# Side-chain replacements in a nanobody against thioredoxin

The target was thioredoxin: MEIKILGVGCPKCERVEENVKKVIDDIGIHAEVEKVTDIVDMMKYGVMMTPALVVNNETKCQGRVPSIEEIKGWFQI

The starting nanobody, numbered sequentially along its chain, was: EVQLVESGGGLVQAGGSLRLFCAASGFTLRGLLVAWLRQAPGKRREWVAYIDTDDRPHYADSVRDRFTISRDNAKNTVSLQMNSLKPEDTAIYFCAALAPAGDDEENRGAVQFHWGQGTQVTVSS

The predicted pose of the binder on its target:
């Protein structure tokens, strides 16, 4: 499972990362988490607003901090 | 009302030139990072060039020395001069402007992208 967090240096970006890590720990999955901070790299995902959460190359959320329950739903296999 | 509109696309023979324009309404491009990206059929969107907040141009390796990005603050536009065009340059070209998401505490450091709808560039052999 590949998880990408798009954004840099913002309070919302930090909360997204915290919520993602908490869900990974709670459900006990193996996931590769990458923070994408380069504007050029973000653009290739067609992002309209940061922070954005991308799971397996699919943008799940942007411009807000998703809840623990939303993230769990996106991570279920 | 915030909009970006691309123009200047068309059909051109290999080796030819085109100049694309990105015009903003409802906001000013002055001081913003403005980028050109392209998407060829069946491929992912890739960045081509951008002009940063200090008016410094940056180019992808595939277009370096052939394309020139410029800002015109009086017209509130950014343009992309494309020379020595190749069939591989065929794509829909999009402009995007990077702006702060908001001035409030919740959006501190967050950004938004304003995207245009794109203009078709077709390079025939």
């Amino acid at each position: 499972m590949e998880i990408k967090i798009l954004g840099v240096g913002c309070p919302k970006c930090e909360r997204v990362e915290e919520n993602v890590k908490k869900v990974i720990d709670d459900i006990g999955i193996h996931a590769e988490v990458e923070k994408v901070t380069d504007i050029v790299d973000m653009m290739k995902y067609g992002v309209m607003m940061t922070p954005a959460l991308v799971v397996n190359n699919e943008t799940k959320c942007q411009g807000r901090v998703p809840s623990i329950e939303e993230i769990k739903g996106w991570f279920q296999i | 009302e915030v909009q970006l509109v691309e123009s200047g696309g068309g059909l051109v023979q290999a080796g030819g030139s085109l100049r694309l324009f990105c015009a903003a309404s409802g906001f000013t491009l002055r001081g913003l990072l403005v980028a050109w990206l392209r998407q060829a059929p069946g491929k992912r969107r890739e960045w081509v060039a951008y002009i940063d907040t200090d008016d410094r141009p940056h180019y992808a390796d595939s277009v370096r020395d052939r394309f020139t990005i410029s800002r015109d603050n009086a017209k509130n536009t950014v343009s992309l001069q494309m020379n020595s065009l190749k069939p591989e340059d065929t794509a829909i070209y999009f402009c995007a402007a990077l702006a702060p998401a908001g001035d409030d505490e919740e959006n501190r450091g967050a950004v938004q992208f304003h995207w245009g709808q794109g203009t078709q560039v077709t390079v025939s052999s």

Every structure and binding outcome described here was predicted by computation rather than measured.

## p.Arg108Val/p.Phe113Ile

In the binder's CDR3 loop, Arg108 rested on target Pro11, while Phe113 lay against target Ile39, Met43, Val47 and Met48. Replacing both left predicted affinity about the same, and the starting design remained the current lead.

Val108 only grazed the target. Ile113 kept contact with Met43 and Met48, including a backbone hydrogen bond to the latter, and binder Leu98 now reached Met43, perhaps offsetting the lost ring.

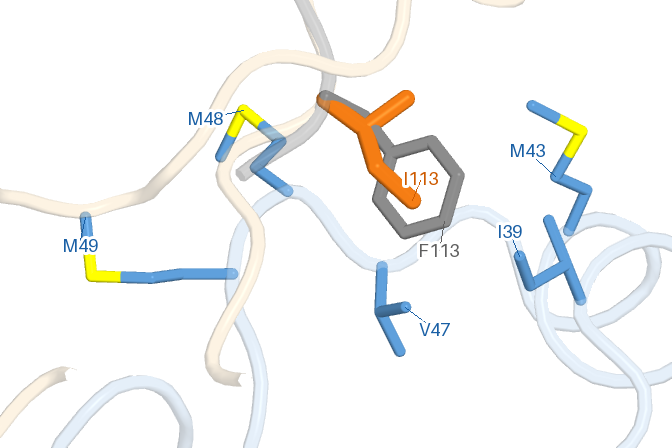
The p.Phe113Ile replacement, with the old side chain gray, the new one orange, and target Ile39, Met43, Val47, Met48 and Met49 blue. Throughout, dashed lines are the polar contacts of just the one model drawn; the description keeps to bonds found in a majority of the models.

## p.Tyr50Phe/p.Val111Gln

Binder Tyr50, in CDR2, touched target Val40, and binder Val111 leaned on target Thr50 while hydrogen bonding to it through the backbone. The design ranked lower than the current lead.

No reliable binding arrangement emerged. Losing the tyrosine hydroxyl or placing a polar amide in nonpolar surroundings could have been responsible.

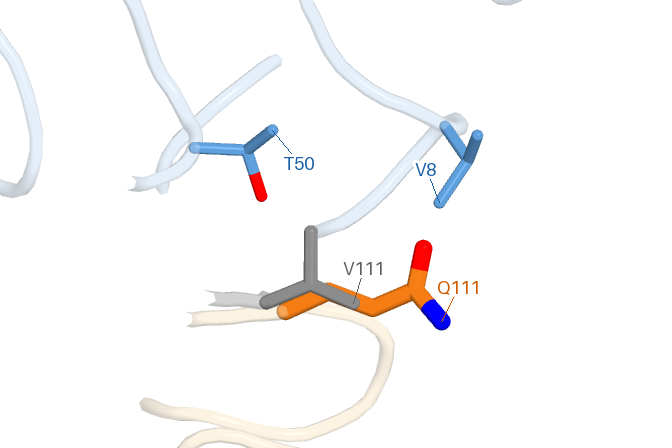
The p.Val111Gln replacement beside target Val8 and Thr50.

## p.Tyr50Met/p.Leu98Tyr

Binder Tyr50 and Leu98 covered neighbouring helical residues of the target, Val40 and Ile39 respectively. With both replaced, the modelled interaction got weaker.

The binder's placement was uncertain. Methionine may have covered Val40 less well than a flat ring, or tyrosine may have crowded Ile39.

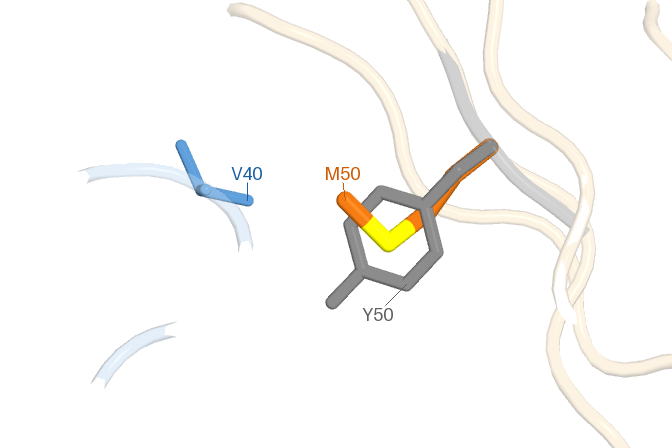
The p.Tyr50Met replacement near target Val40, superimposed on the earlier design's pose.

## p.Asn107Glu/p.Ala110Ser

In CDR3, Asn107 hydrogen bonded to target Lys12, and Ala110 sat against target Cys10. Predicted affinity was essentially unchanged, and neither replacement was kept.

Glu107 formed a salt bridge with Lys12, but Ser110 merely brushed the target, and binder Arg108 lost its packing against Pro11. The charge pairing may have been balanced by looser packing.

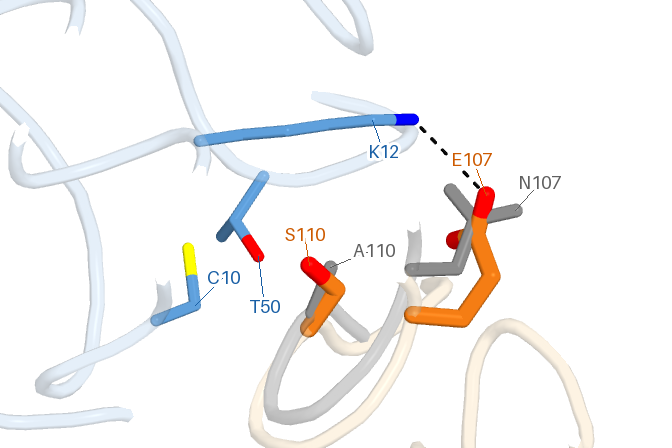
The p.Asn107Glu/p.Ala110Ser replacements with target Cys10, Lys12 and Thr50.

## p.Ala99Thr/p.Val111Leu

Binder Ala99 had no consistent target contact, whereas Val111 met the target loop residue Thr50. This pair was expected to enhance affinity, and the design became the current lead.

Leu111 preserved the backbone hydrogen bonds to Thr50 and reached target Ile39. Binder Phe113 traded Ile39 for Thr50, and Leu98 gained target Met43. Since Thr99 also lacked a steady contact, leucine's longer reach was the likelier cause, although neither replacement was tested alone.

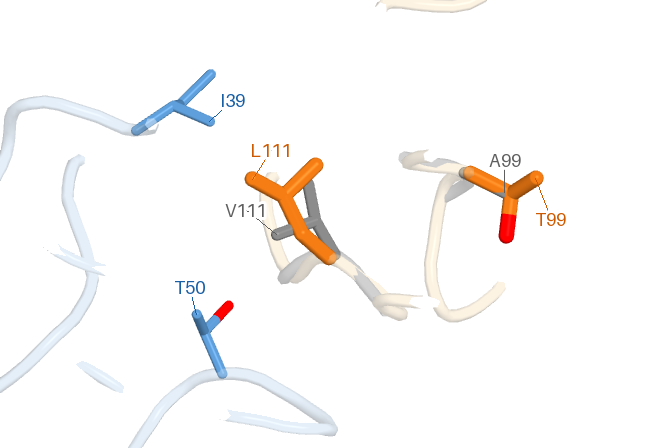
The p.Ala99Thr/p.Val111Leu replacements with target Ile39 and Thr50.

## p.Glu106Trp/p.Leu111Thr

In the current lead, Glu106 lay against target Lys12, and Leu111 against target Ile39. Predicted affinity was lower after their replacement.

Trp106 spread over target Pro11, Lys12 and Val65, while Thr111 kept the backbone bonds but lost Ile39. The added surface apparently did not compensate for a short, polar residue at 111, though removing a negative charge near Lys12 may also have mattered.

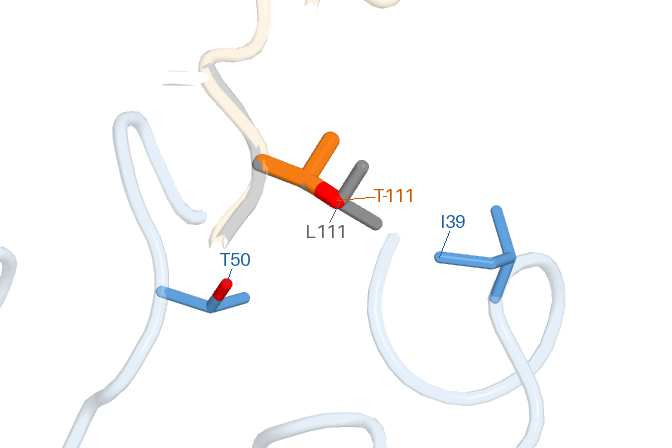
The p.Leu111Thr replacement beside target Ile39 and Thr50.

## p.Arg108Asp/p.Leu111Phe

These replacements reversed the charge of binder Arg108, which rested on target Pro11, and enlarged Leu111, beside target Ile39. Together they were predicted to weaken binding.

Phe111 touched target Val8 as well as Ile39, but Asp108 scarcely reached Pro11, and binder Leu98 lost Met43. The ring may have displaced its neighbours, or aspartate may have been too short to cover the proline.

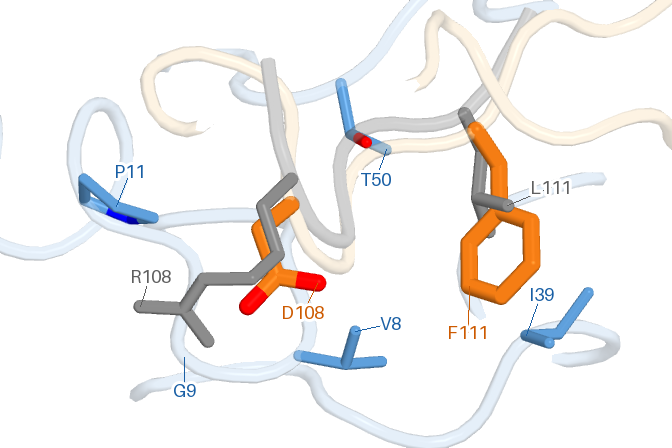
The p.Arg108Asp/p.Leu111Phe replacements with target Val8, Pro11, Ile39 and Thr50.

## p.Gln112Val/p.Phe113Met

Binder Gln112 touched target Met49, and Phe113 nestled among target Met42, Met43, Val47, Met48 and Thr50. Against the current lead, this design ranked lower.

Its contacts could not be assigned reliably. Flexible methionine may have filled the hydrophobic site less well, although the replacement at 112 could also have contributed.

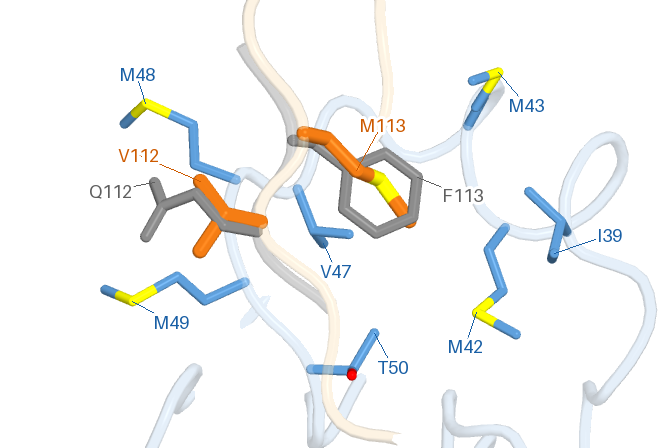
The p.Gln112Val/p.Phe113Met replacements near target Met43, Met48 and Met49.

## p.Leu98Tyr/p.Phe113Val

Binder Leu98 touched target Ile39 and shared target Met43 with Phe113. Predicted affinity was far lower with tyrosine and valine in their places.

The model gave no dependable complex. Adding bulk at 98 while removing it at 113 plausibly spoiled the fit around Met43.

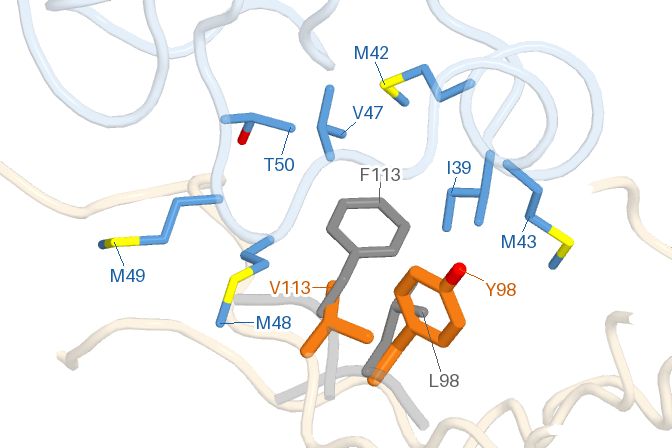
The p.Leu98Tyr/p.Phe113Val replacements near target Ile39, Met42 and Met43.

## p.Gln112Phe/p.Phe113Trp

Larger aromatic residues replaced binder Gln112, on target Met49, and Phe113, between the target's Met43 helix and Met48 loop. The modelled interaction got weaker.

Phe112 covered both Met48 and Met49. Trp113 gained target Ile39 but lost Met42 and Thr50, and binder Leu98 lost Met43. The bigger rings may have redistributed the packing at the expense of a close fit.

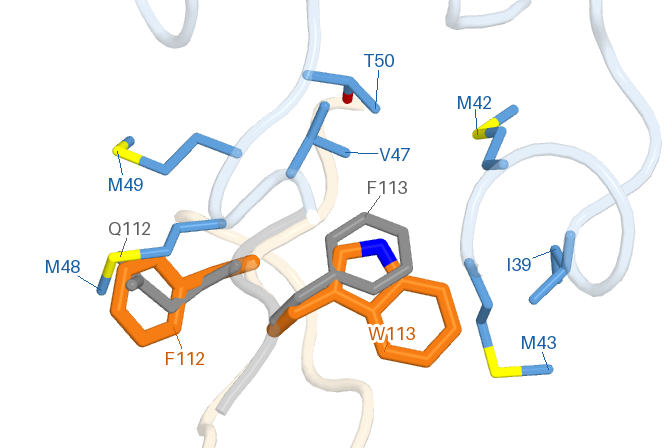
The p.Gln112Phe/p.Phe113Trp replacements with target Ile39, Met43, Met48 and Met49.

## p.Arg108Asp/p.Leu111Val

Binder Arg108, on target Pro11, again became aspartate, while Leu111, on target Ile39, returned to valine. The combination was expected to reduce affinity.

Asp108 made only glancing contact. Val111 settled on Thr50 instead of Ile39, and binder Phe113 switched back from Thr50 to Ile39. This reversal supported a role for leucine in arranging its neighbours, though the aspartate's share could not be separated.

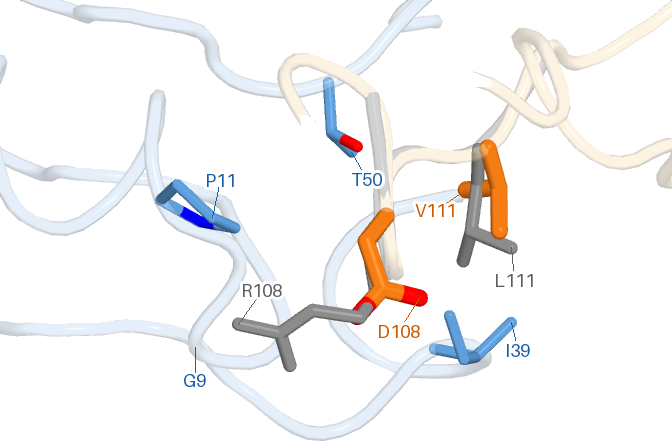
The p.Arg108Asp/p.Leu111Val replacements with target Pro11, Ile39 and Thr50.

## p.Ala110Val/p.Phe113Leu

Binder Ala110 lightly touched target Cys10 and Thr50, while Phe113 occupied the target's methionine-rich site. The resulting design ranked lower.

No clear pose was obtained. Because isoleucine at 113 had been tolerated in the starting background, ring loss alone was an uncertain explanation, and crowding by Val110 was also possible.

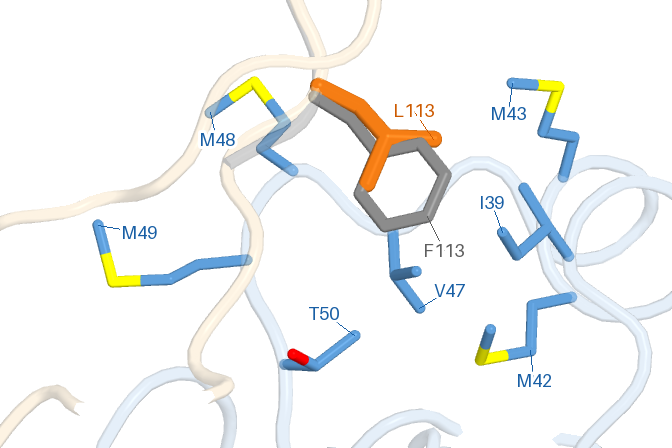
The p.Phe113Leu replacement among target Met42, Met43, Val47 and Met48.

## p.Glu105Met/p.Phe113Thr

Binder Glu105 only skimmed target Pro11, whereas Phe113 packed broadly around target Met43 and Met48. Replacing them was predicted to weaken binding greatly.

The complex could not be modelled with confidence. A small, polar threonine in a hydrophobic site seemed a likelier cause than the peripheral methionine.

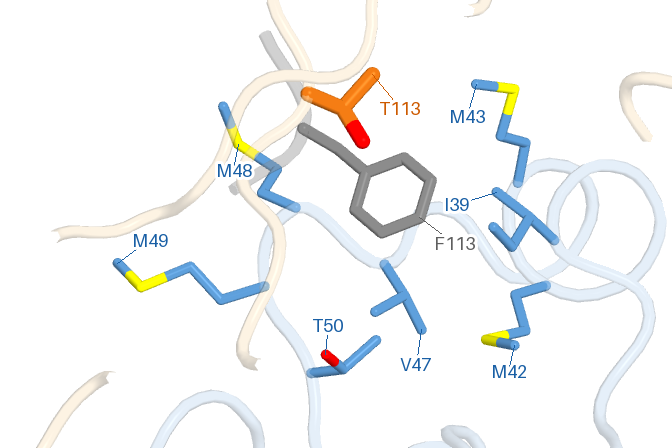
The p.Phe113Thr replacement among target Met42, Met43, Val47 and Met48.

## p.Gly109His/p.Phe113Leu

Histidine replaced binder Gly109, which grazed target Val8, Gly9, Cys10 and Thr50, and leucine again replaced Phe113 beside target Met43. The modelled interaction got much weaker.

There was no trustworthy pose to inspect. The earlier Leu113 design had suffered less, suggesting that position 109 had little room for a side chain or needed glycine's backbone freedom.

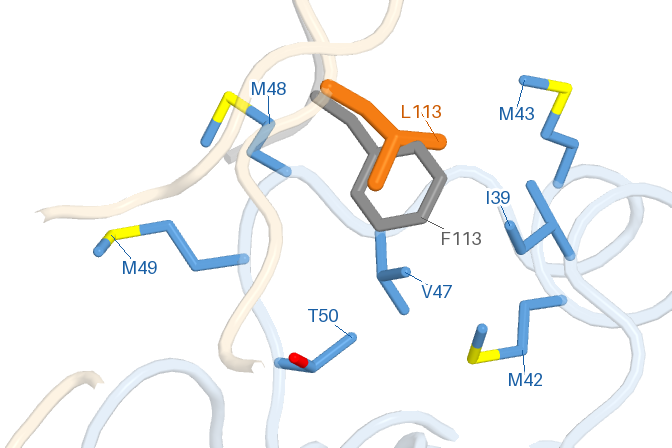
The p.Phe113Leu replacement with target Ile39, Met43, Met48 and Thr50.

## p.Gly109Leu/p.Leu111Pro

Binder Gly109 lay close to the target's Cys10 loop, while Leu111 touched target Ile39 and hydrogen bonded to Thr50. This design ranked far lower than the current lead.

Its binding geometry was unresolved. Proline lacks a backbone amide hydrogen and probably disturbed the pairing with Thr50, while leucine at 109 may have clashed with the target.

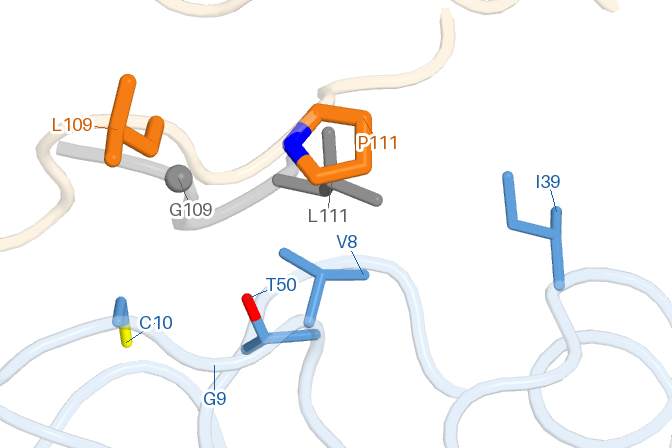
The p.Gly109Leu/p.Leu111Pro replacements near target Val8, Cys10, Ile39 and Thr50.

## p.Ala96Val/p.Leu98Val

At the base of CDR3, Ala96 hardly reached target Met43, while Leu98 touched both Ile39 and Met43. Predicted affinity was far higher with valine at both positions, and this design became the current lead.

Val96 packed against Met43, Val98 retained Ile39, and binder Phe113 regained Ile39 while keeping its other partners. Enlarging one side chain and trimming the other probably matched the helix surface better, though neither could be credited alone.

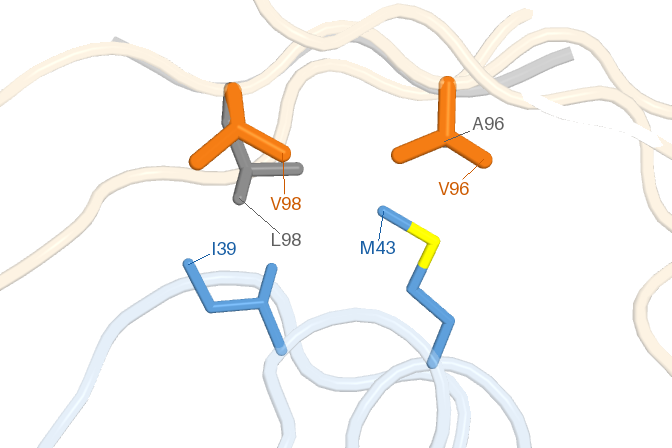
The p.Ala96Val/p.Leu98Val replacements with target Ile39 and Met43.

## p.Ala96Val/p.Leu98Val/p.Ala99Thr/p.Val111Leu

The best design overall carried these four replacements, ranked far higher than the start and had a confidently predicted interface.

Its sequence was: EVQLVESGGGLVQAGGSLRLFCAASGFTLRGLLVAWLRQAPGKRREWVAYIDTDDRPHYADSVRDRFTISRDNAKNTVSLQMNSLKPEDTAIYFCVAVTPAGDDEENRGALQFHWGQGTQVTVSS

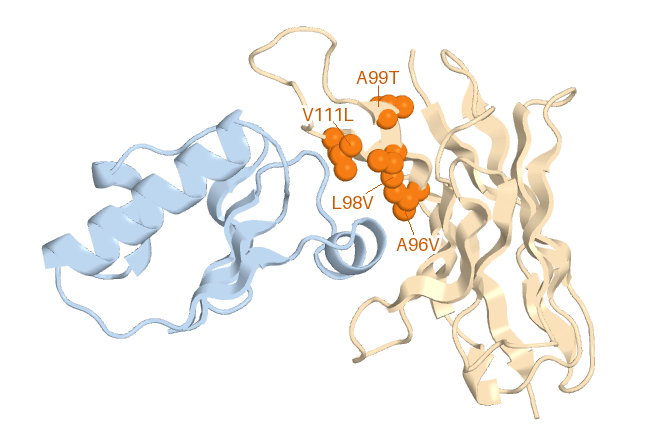
The final complex, with thioredoxin pale blue, the nanobody pale orange and side chains differing from the start as orange spheres.

## What the predictions favored against thioredoxin

The predictions favored closely fitted hydrophobic cover for target Ile39, Val40 and Met43. In the best design, binder Val98 and Leu111 met Ile39, while Leu33, Trp47 and Tyr50 covered Val40. Binder Ala35, Leu37, Val96 and Trp115 surrounded Met43, and Phe113 bridged that helix and the adjoining loop. Medium-sized aliphatic residues suited 96, 98 and 111, and phenylalanine suited 113, where only the isoleucine design held level.

Hydrogen bonds accompanied this packing, joining the backbones of binder 111 and 113 to target Thr50 and Met48, and Trp115 to the backbone of target Val47. Nearby, binder Glu106 and Asn107 supplied acidic and polar partners for target Lys12, while Arg108 and Gln112 rested on target Pro11 and Met49.

Designs were disfavored when they carried tyrosine at 98, aspartate at 108, bulk at 109, a polar residue, phenylalanine or proline at 111, or a small or oversized residue at 113. Since replacements came in pairs, these cautions remained inferences. Overall, predicted affinity appeared to depend more on complementary shape around an intact backbone pairing than on larger side chains.